A tyrosine on one strand of the target, a bacterial PepSY-like domain-containing protein, marks a site where hydrophobic side chains meet polar loops. The binder is a 119-residue nanobody. Every structure and binding effect described here is a computational prediction rather than a measurement.

Target sequence: MKKLLFLGAISCCLLADTNINPNELPQNIQDFVKTHFTNENIVKAEKDWDSYEIKLSNGTELDFSKSGDIKEIDGKYSPIPDSIMQDVLKLAKENQKNAKLMEIEKEWNGYKLKFNNNYKVYIDNNGTITKTVLDD

Starting nanobody: QVQLQESGGGLVQAGGSLRLSCAASGSTSSIFYMGWYRQAPGKEREFVAAIFRGGNTLYRDSVKGRFTISRDNAKNTVYLQMNSLKPEDTAVYYCAAFRGLLTVGLDYWGQGTQVTVSS

Numbering runs sequentially along each chain and follows no antibody scheme. That tyrosine, target Tyr111, starts out against binder Phe32 in CDR1 and Leu101 in CDR3, the first and third binding loops. Each variant is compared with its parent, the best design so far.

## Variant 1: histidine at 54

Problem. Binder Gly54, in CDR2, grazes target Asn126. Does changing glycine 54 to histidine cost us any binding?

Solution. Yes, predicted binding falls, and the parent stays. Histidine cannot be placed reliably, so the contacts offer no explanation.

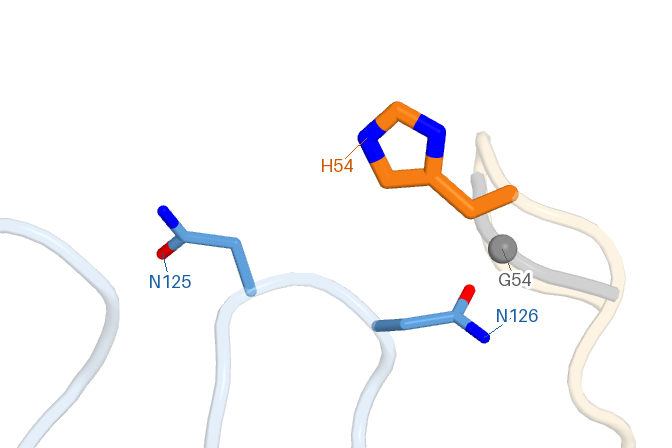
Glycine 54 to histidine, with the old residue gray, the new one orange, and target Asn125 and Asn126 blue. The close-ups each come from a single predicted structure, whose polar contacts are dashed; the discussion ignores those that don't recur across predictions.

## Variant 2: threonine at 54

Problem. The same glycine beside target Asn126 can take a smaller, branched replacement. Is glycine 54 to threonine worth synthesizing for tighter binding?

Solution. Probably not; predicted binding looks unchanged, and glycine stays. Threonine rests against Asn126, and CDR3 adds contacts with target Gln86 and Leu89. Additional contacts need not improve a design.

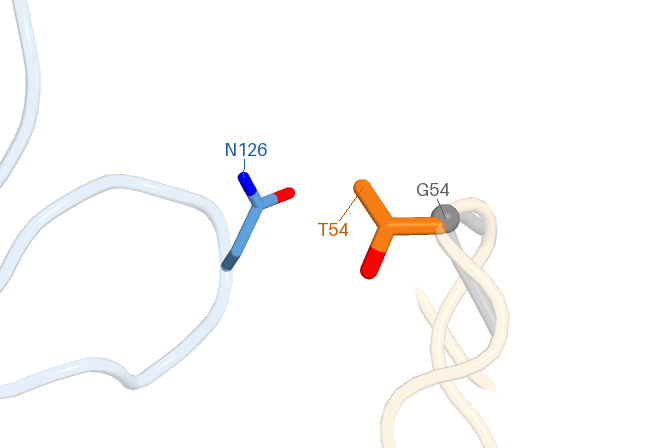
Glycine 54 to threonine beside target Asn126, with the parent laid onto the new pose.

## Variant 3: alanine at 99

Problem. Binder Arg99, in CDR3, forms a salt bridge with target Asp69. Does changing arginine 99 to alanine gain or lose affinity?

Solution. Neither; computed affinity is conserved, and the parent stays. Alanine makes no lasting contact, while binder Thr103 gains a hydrogen bond to target His36. That bond may compensate, or the salt bridge may be worth little in competition with water.

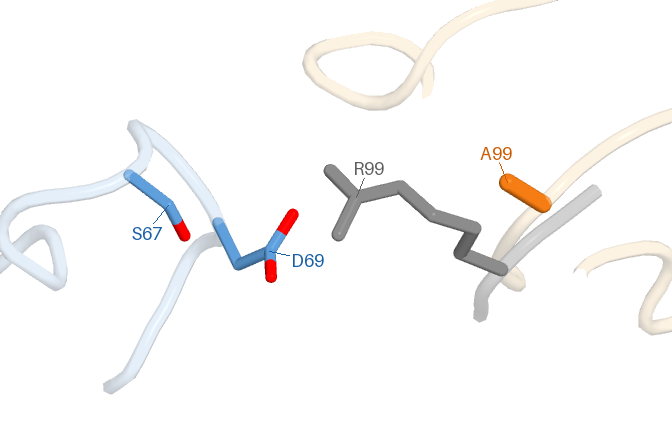
Arginine 99 to alanine, with target Ser67 and Asp69.

## Variant 4: proline at 98

Problem. Binder Phe98, in CDR3, has no persistent contact with the target. Is phenylalanine 98 to proline a gain, a loss or neutral?

Solution. A predicted loss, so phenylalanine stays. The variant's pose is uncertain. Proline restricts the backbone and removes its amide hydrogen, which may disturb the base of the loop.

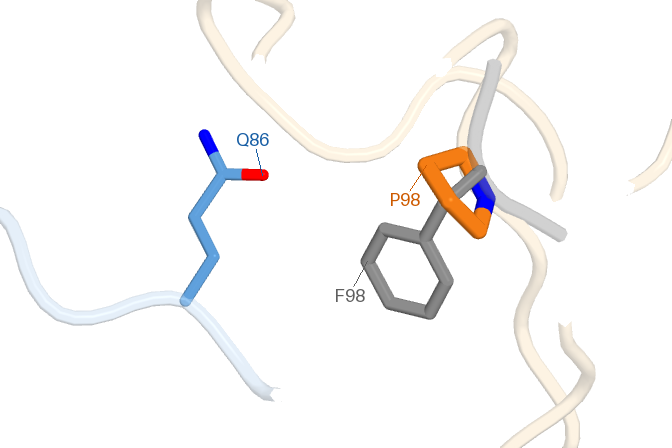
Phenylalanine 98 to proline, with target Gln86.

## Variant 5: leucine at 98

Problem. Binder Phe98 still lacks a steady target partner. True or false: changing phenylalanine 98 to leucine weakens binding?

Solution. False; modelled binding barely shifts, and the parent stays. Leucine finds no steady partner either. The aromatic ring seems dispensable in this parent, which supports a backbone explanation for proline.

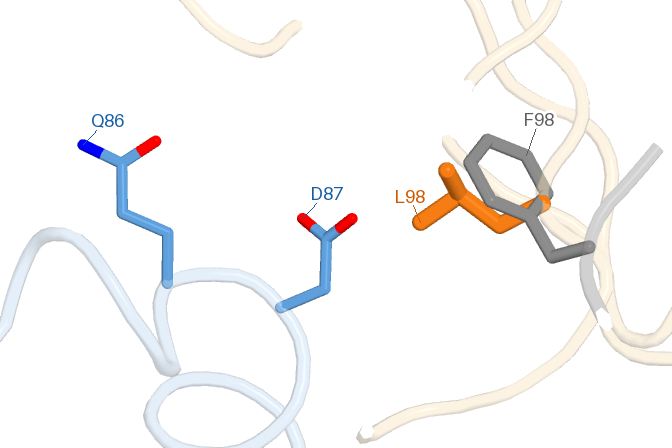
Phenylalanine 98 to leucine, with target Gln86 and Asp87.

## Variant 6: asparagine at 101

Problem. Binder Leu101 nestles against target Val88, Tyr111 and Ile123, and its backbone hydrogen-bonds to Tyr111. Does changing leucine 101 to asparagine cost us anything?

Solution. Yes, binding is predicted to weaken, and leucine stays. No dependable pose emerges. Asparagine is similar in size but polar, and these largely hydrophobic neighbours probably cannot repay its amide for giving up water.

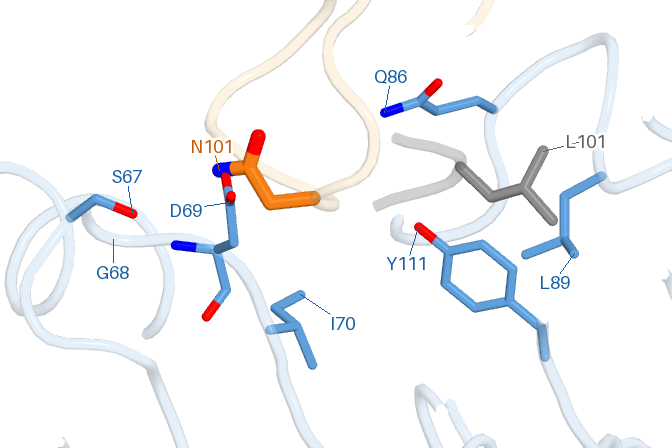
Leucine 101 to asparagine, laid onto the parent's pose, with target residues including Ile70, Gln86, Leu89 and Tyr111.

## Variant 7: serine at 56

Problem. Binder Asn56, in CDR2, hydrogen-bonds to target Thr128. If we want tighter binding, is asparagine 56 to serine worth making?

Solution. Probably not; expected binding is about the same, and asparagine stays. The shorter serine only brushes target Gly127 and Thr128, while binder Leu101 picks up target Leu89. The original hydrogen bond appears inessential.

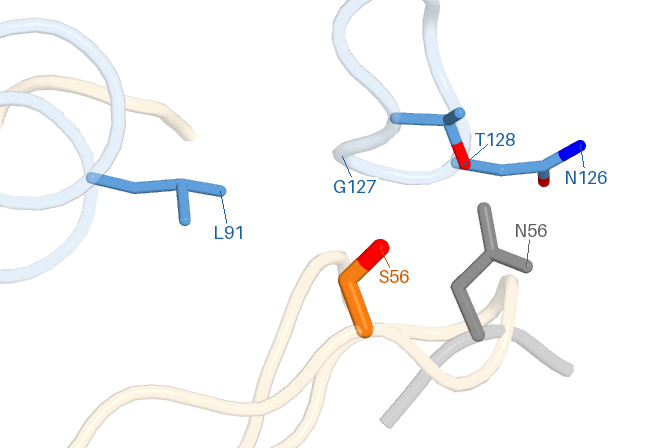
Asparagine 56 to serine, with target Leu91, Asn126, Gly127 and Thr128.

## Variant 8: tryptophan at 33

Problem. Binder Tyr33, in CDR1, lightly touches target Val88. Does changing tyrosine 33 to tryptophan raise or lower affinity?

Solution. Neither; predicted affinity holds, and tyrosine stays. The larger ring lies against target Gln86 and Val88, but the cost of accommodating it may cancel the benefit of covering more surface.

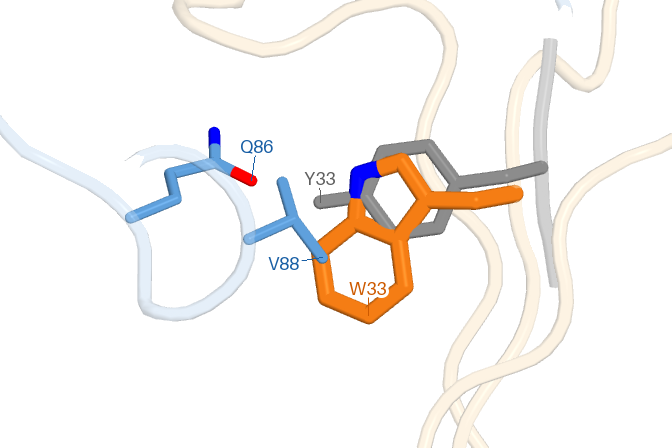
Tyrosine 33 to tryptophan, with target Gln86 and Val88.

## Variant 9: serine at 100

Problem. Binder Gly100, in CDR3, just reaches target Tyr111. How would you label glycine 100 to serine: gain, loss or neutral?

Solution. A predicted gain, and this variant becomes the parent. Serine only skims target Gln86 and Tyr111. Elsewhere, binder Phe47, Asn56 and Phe98 settle against target Leu91, Asn126 and Gln86, respectively, while binder Leu58 leaves target Leu91 and binder Val104 leaves target Phe32. Being less flexible than glycine, serine may help by steadying the loop.

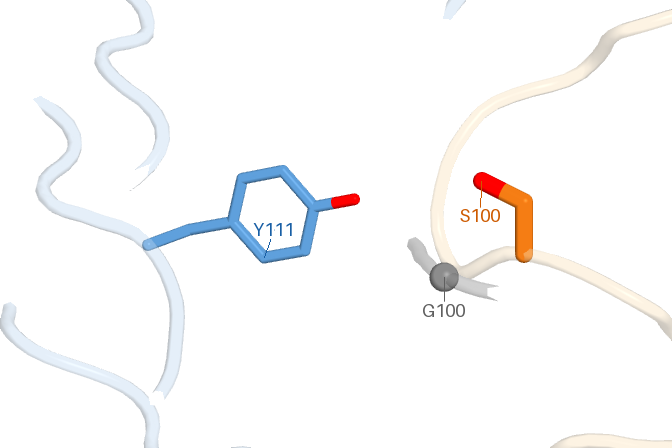
Glycine 100 to serine, with target Tyr111.

## Variant 10: proline at 98, with Ser100

Problem. Binder Phe98 now leans on target Gln86. True or false: changing phenylalanine 98 to proline makes this parent a weaker binder?

Solution. True, and the predicted loss is large, so phenylalanine stays. Without a trustworthy pose, we can only infer that proline distorts the loop and now also sacrifices a contact.

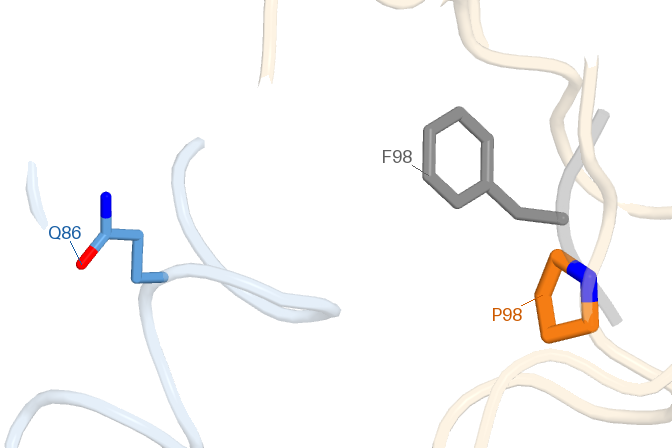
Phenylalanine 98 to proline, shown with target Gln86.

## Variant 11: tryptophan at 98

Problem. Consider a larger ring where binder Phe98 meets target Gln86. Does changing phenylalanine 98 to tryptophan cost any binding?

Solution. Yes, computed binding drops, and the parent stays. Tryptophan still meets Gln86, and binder Leu58 and Leu101 regain contacts. However, binder Gly54 and Asn56 lose their hydrogen bonds to target Asn126. Extra bulk in CDR3 may shift the nanobody at the expense of CDR2.

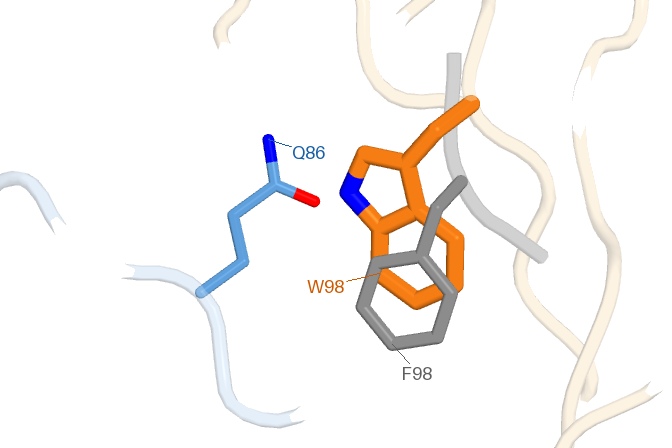
Phenylalanine 98 to tryptophan, with target Gln86.

## Variant 12: asparagine at 102

Problem. Binder Leu102, in CDR3, sits among target Ile70, Ile104 and Tyr111, with a backbone hydrogen bond to target Gln86. Is leucine 102 to asparagine worth synthesizing for tighter binding?

Solution. No, it is predicted to bind worse, and leucine stays. The new pose is unresolved, but as at position 101, a polar amide probably suits the hydrophobic surface poorly.

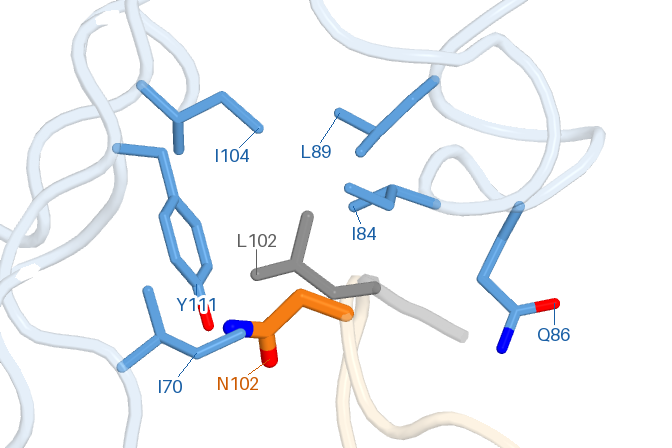
Leucine 102 to asparagine, laid onto the parent's pose, with target residues including Ile70, Ile84, Ile104 and Tyr111.

## Variant 13: leucine at 32

Problem. Binder Phe32, in CDR1, rests on target Asn125. Does changing phenylalanine 32 to leucine gain or lose affinity?

Solution. It gains a great deal of predicted affinity, and this variant becomes the parent. Leucine keeps the Asn125 contact. Binder Leu101 regains target Ile123, binder Val104 regains target Phe32, and binder Asp107 hydrogen-bonds to target Gln86, although binder Asn56 loses its bond to target Thr128. The smaller hydrophobic side chain may let CDR3 seat more closely.

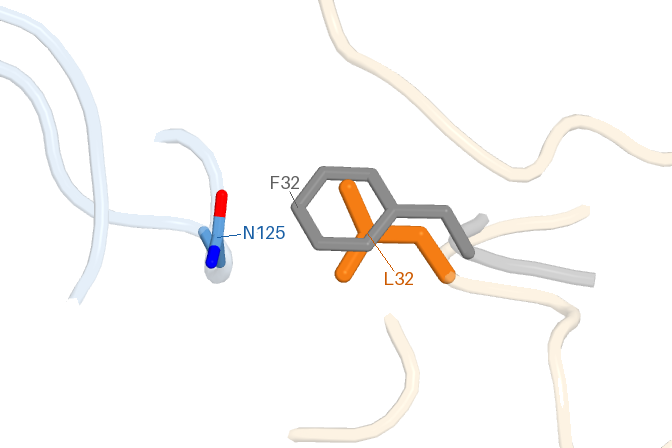
Phenylalanine 32 to leucine, with target Asn125.

## Variant 14: serine at 32

Problem. Binder Leu32 now lies against target Asn125. Is leucine 32 to serine a gain, a loss or neutral?

Solution. A large predicted loss, so leucine stays. Serine scarcely reaches Asn125. Binder Tyr37 comes off target Asp87, and binder Thr103 and Asp107 lose hydrogen bonds to target Ser83 and Gln86, respectively. The position seems to need some nonpolar bulk to support the wider interface, with leucine fitting better than phenylalanine.

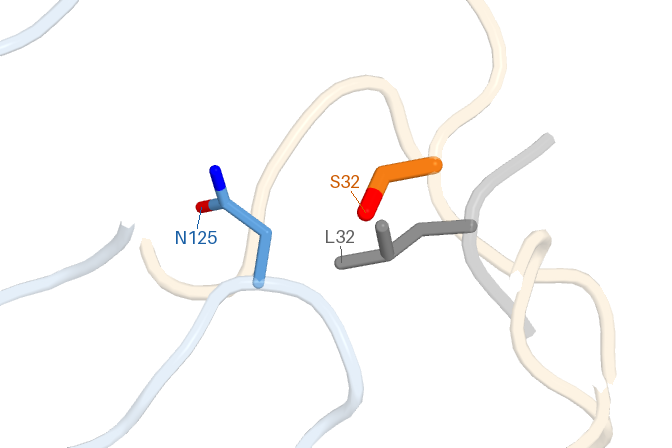
Leucine 32 to serine, with target Asn125.

## Variant 15: isoleucine at 28

Problem. Binder Thr28, in CDR1, makes no sustained target contact. True or false: changing threonine 28 to isoleucine weakens binding?

Solution. False; predicted binding hardly moves, and threonine stays. Isoleucine also finds no partner, probably because the position lies too far from the target.

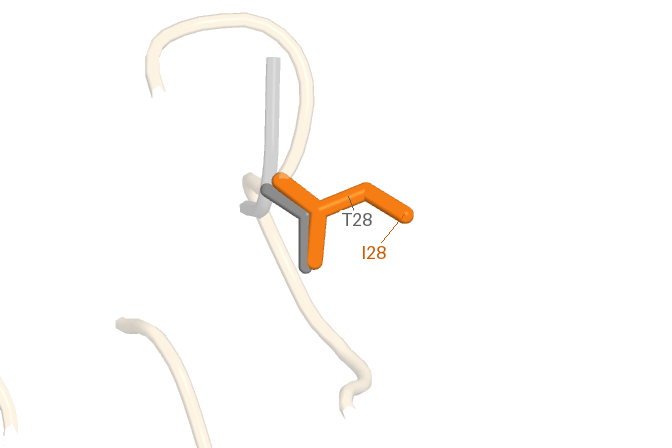
Threonine 28 to isoleucine, with no target residue close enough to draw.

## Variant 16: tyrosine at 107

Problem. Binder Asp107, in CDR3, hydrogen-bonds to target Gln86. Does changing aspartate 107 to tyrosine cost us anything?

Solution. Yes, modelled binding weakens, and aspartate stays. Tyrosine makes only glancing contact with Gln86. A compact carboxylate readily accepts a hydrogen bond from glutamine, and the long aromatic side chain probably cannot reproduce that geometry.

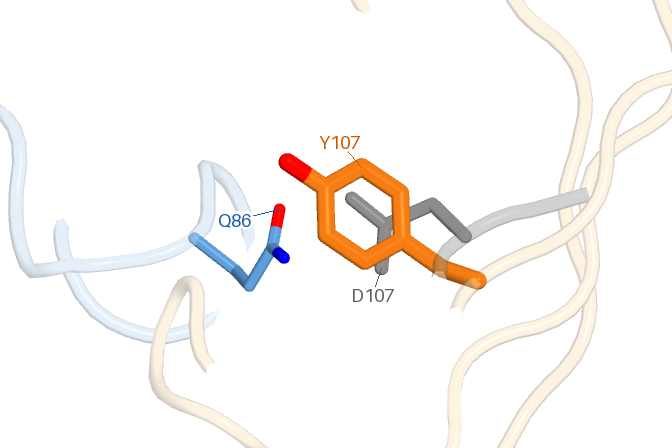
Aspartate 107 to tyrosine, with target Gln86.

## What this target wants

The best design carries two substitutions, glycine 100 to serine and phenylalanine 32 to leucine, and is predicted to bind far better than the starting nanobody.

Final sequence: QVQLQESGGGLVQAGGSLRLSCAASGSTSSILYMGWYRQAPGKEREFVAAIFRGGNTLYRDSVKGRFTISRDNAKNTVYLQMNSLKPEDTAVYYCAAFRSLLTVGLDYWGQGTQVTVSS

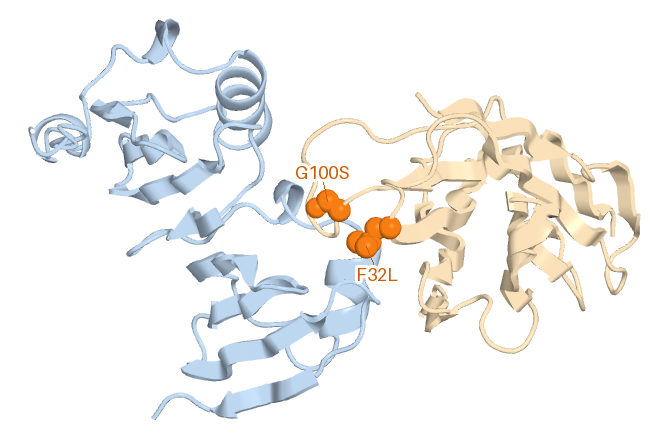
The final complex, with the target pale blue, the binder pale orange, and the substituted Leu32 and Ser100 side chains as orange spheres.

The predictions favor a hydrophobic CDR3 supported by hydrogen bonds. In the confidently modelled final interface, binder Leu101, Leu102 and Val104 together cover target Phe32, Ile70, Ile84, Leu89, Ile104, Tyr111 and Ile123. Target Gln86 hydrogen-bonds with binder Asp107 and the Leu101 backbone, while binder Thr103 bonds to target His36, Ser83 and Ile84. CDR2 holds target Asn126, and the binder's framework aromatics Tyr37 and Phe47 meet target Asp87. Binder positions 37, 47, 103 and 104 remain untested.

Among the binder side chains tried, the predictions favor a medium-sized hydrophobic residue at 32, serine over glycine at 100, leucines at 101 and 102, and a short hydrogen-bond acceptor at 107. They are indifferent to the substitutions tried at 28, 33, 56 and 99. They disfavor asparagine on the hydrophobic patch, proline or tryptophan at 98, histidine at 54, serine at 32 and tyrosine at 107.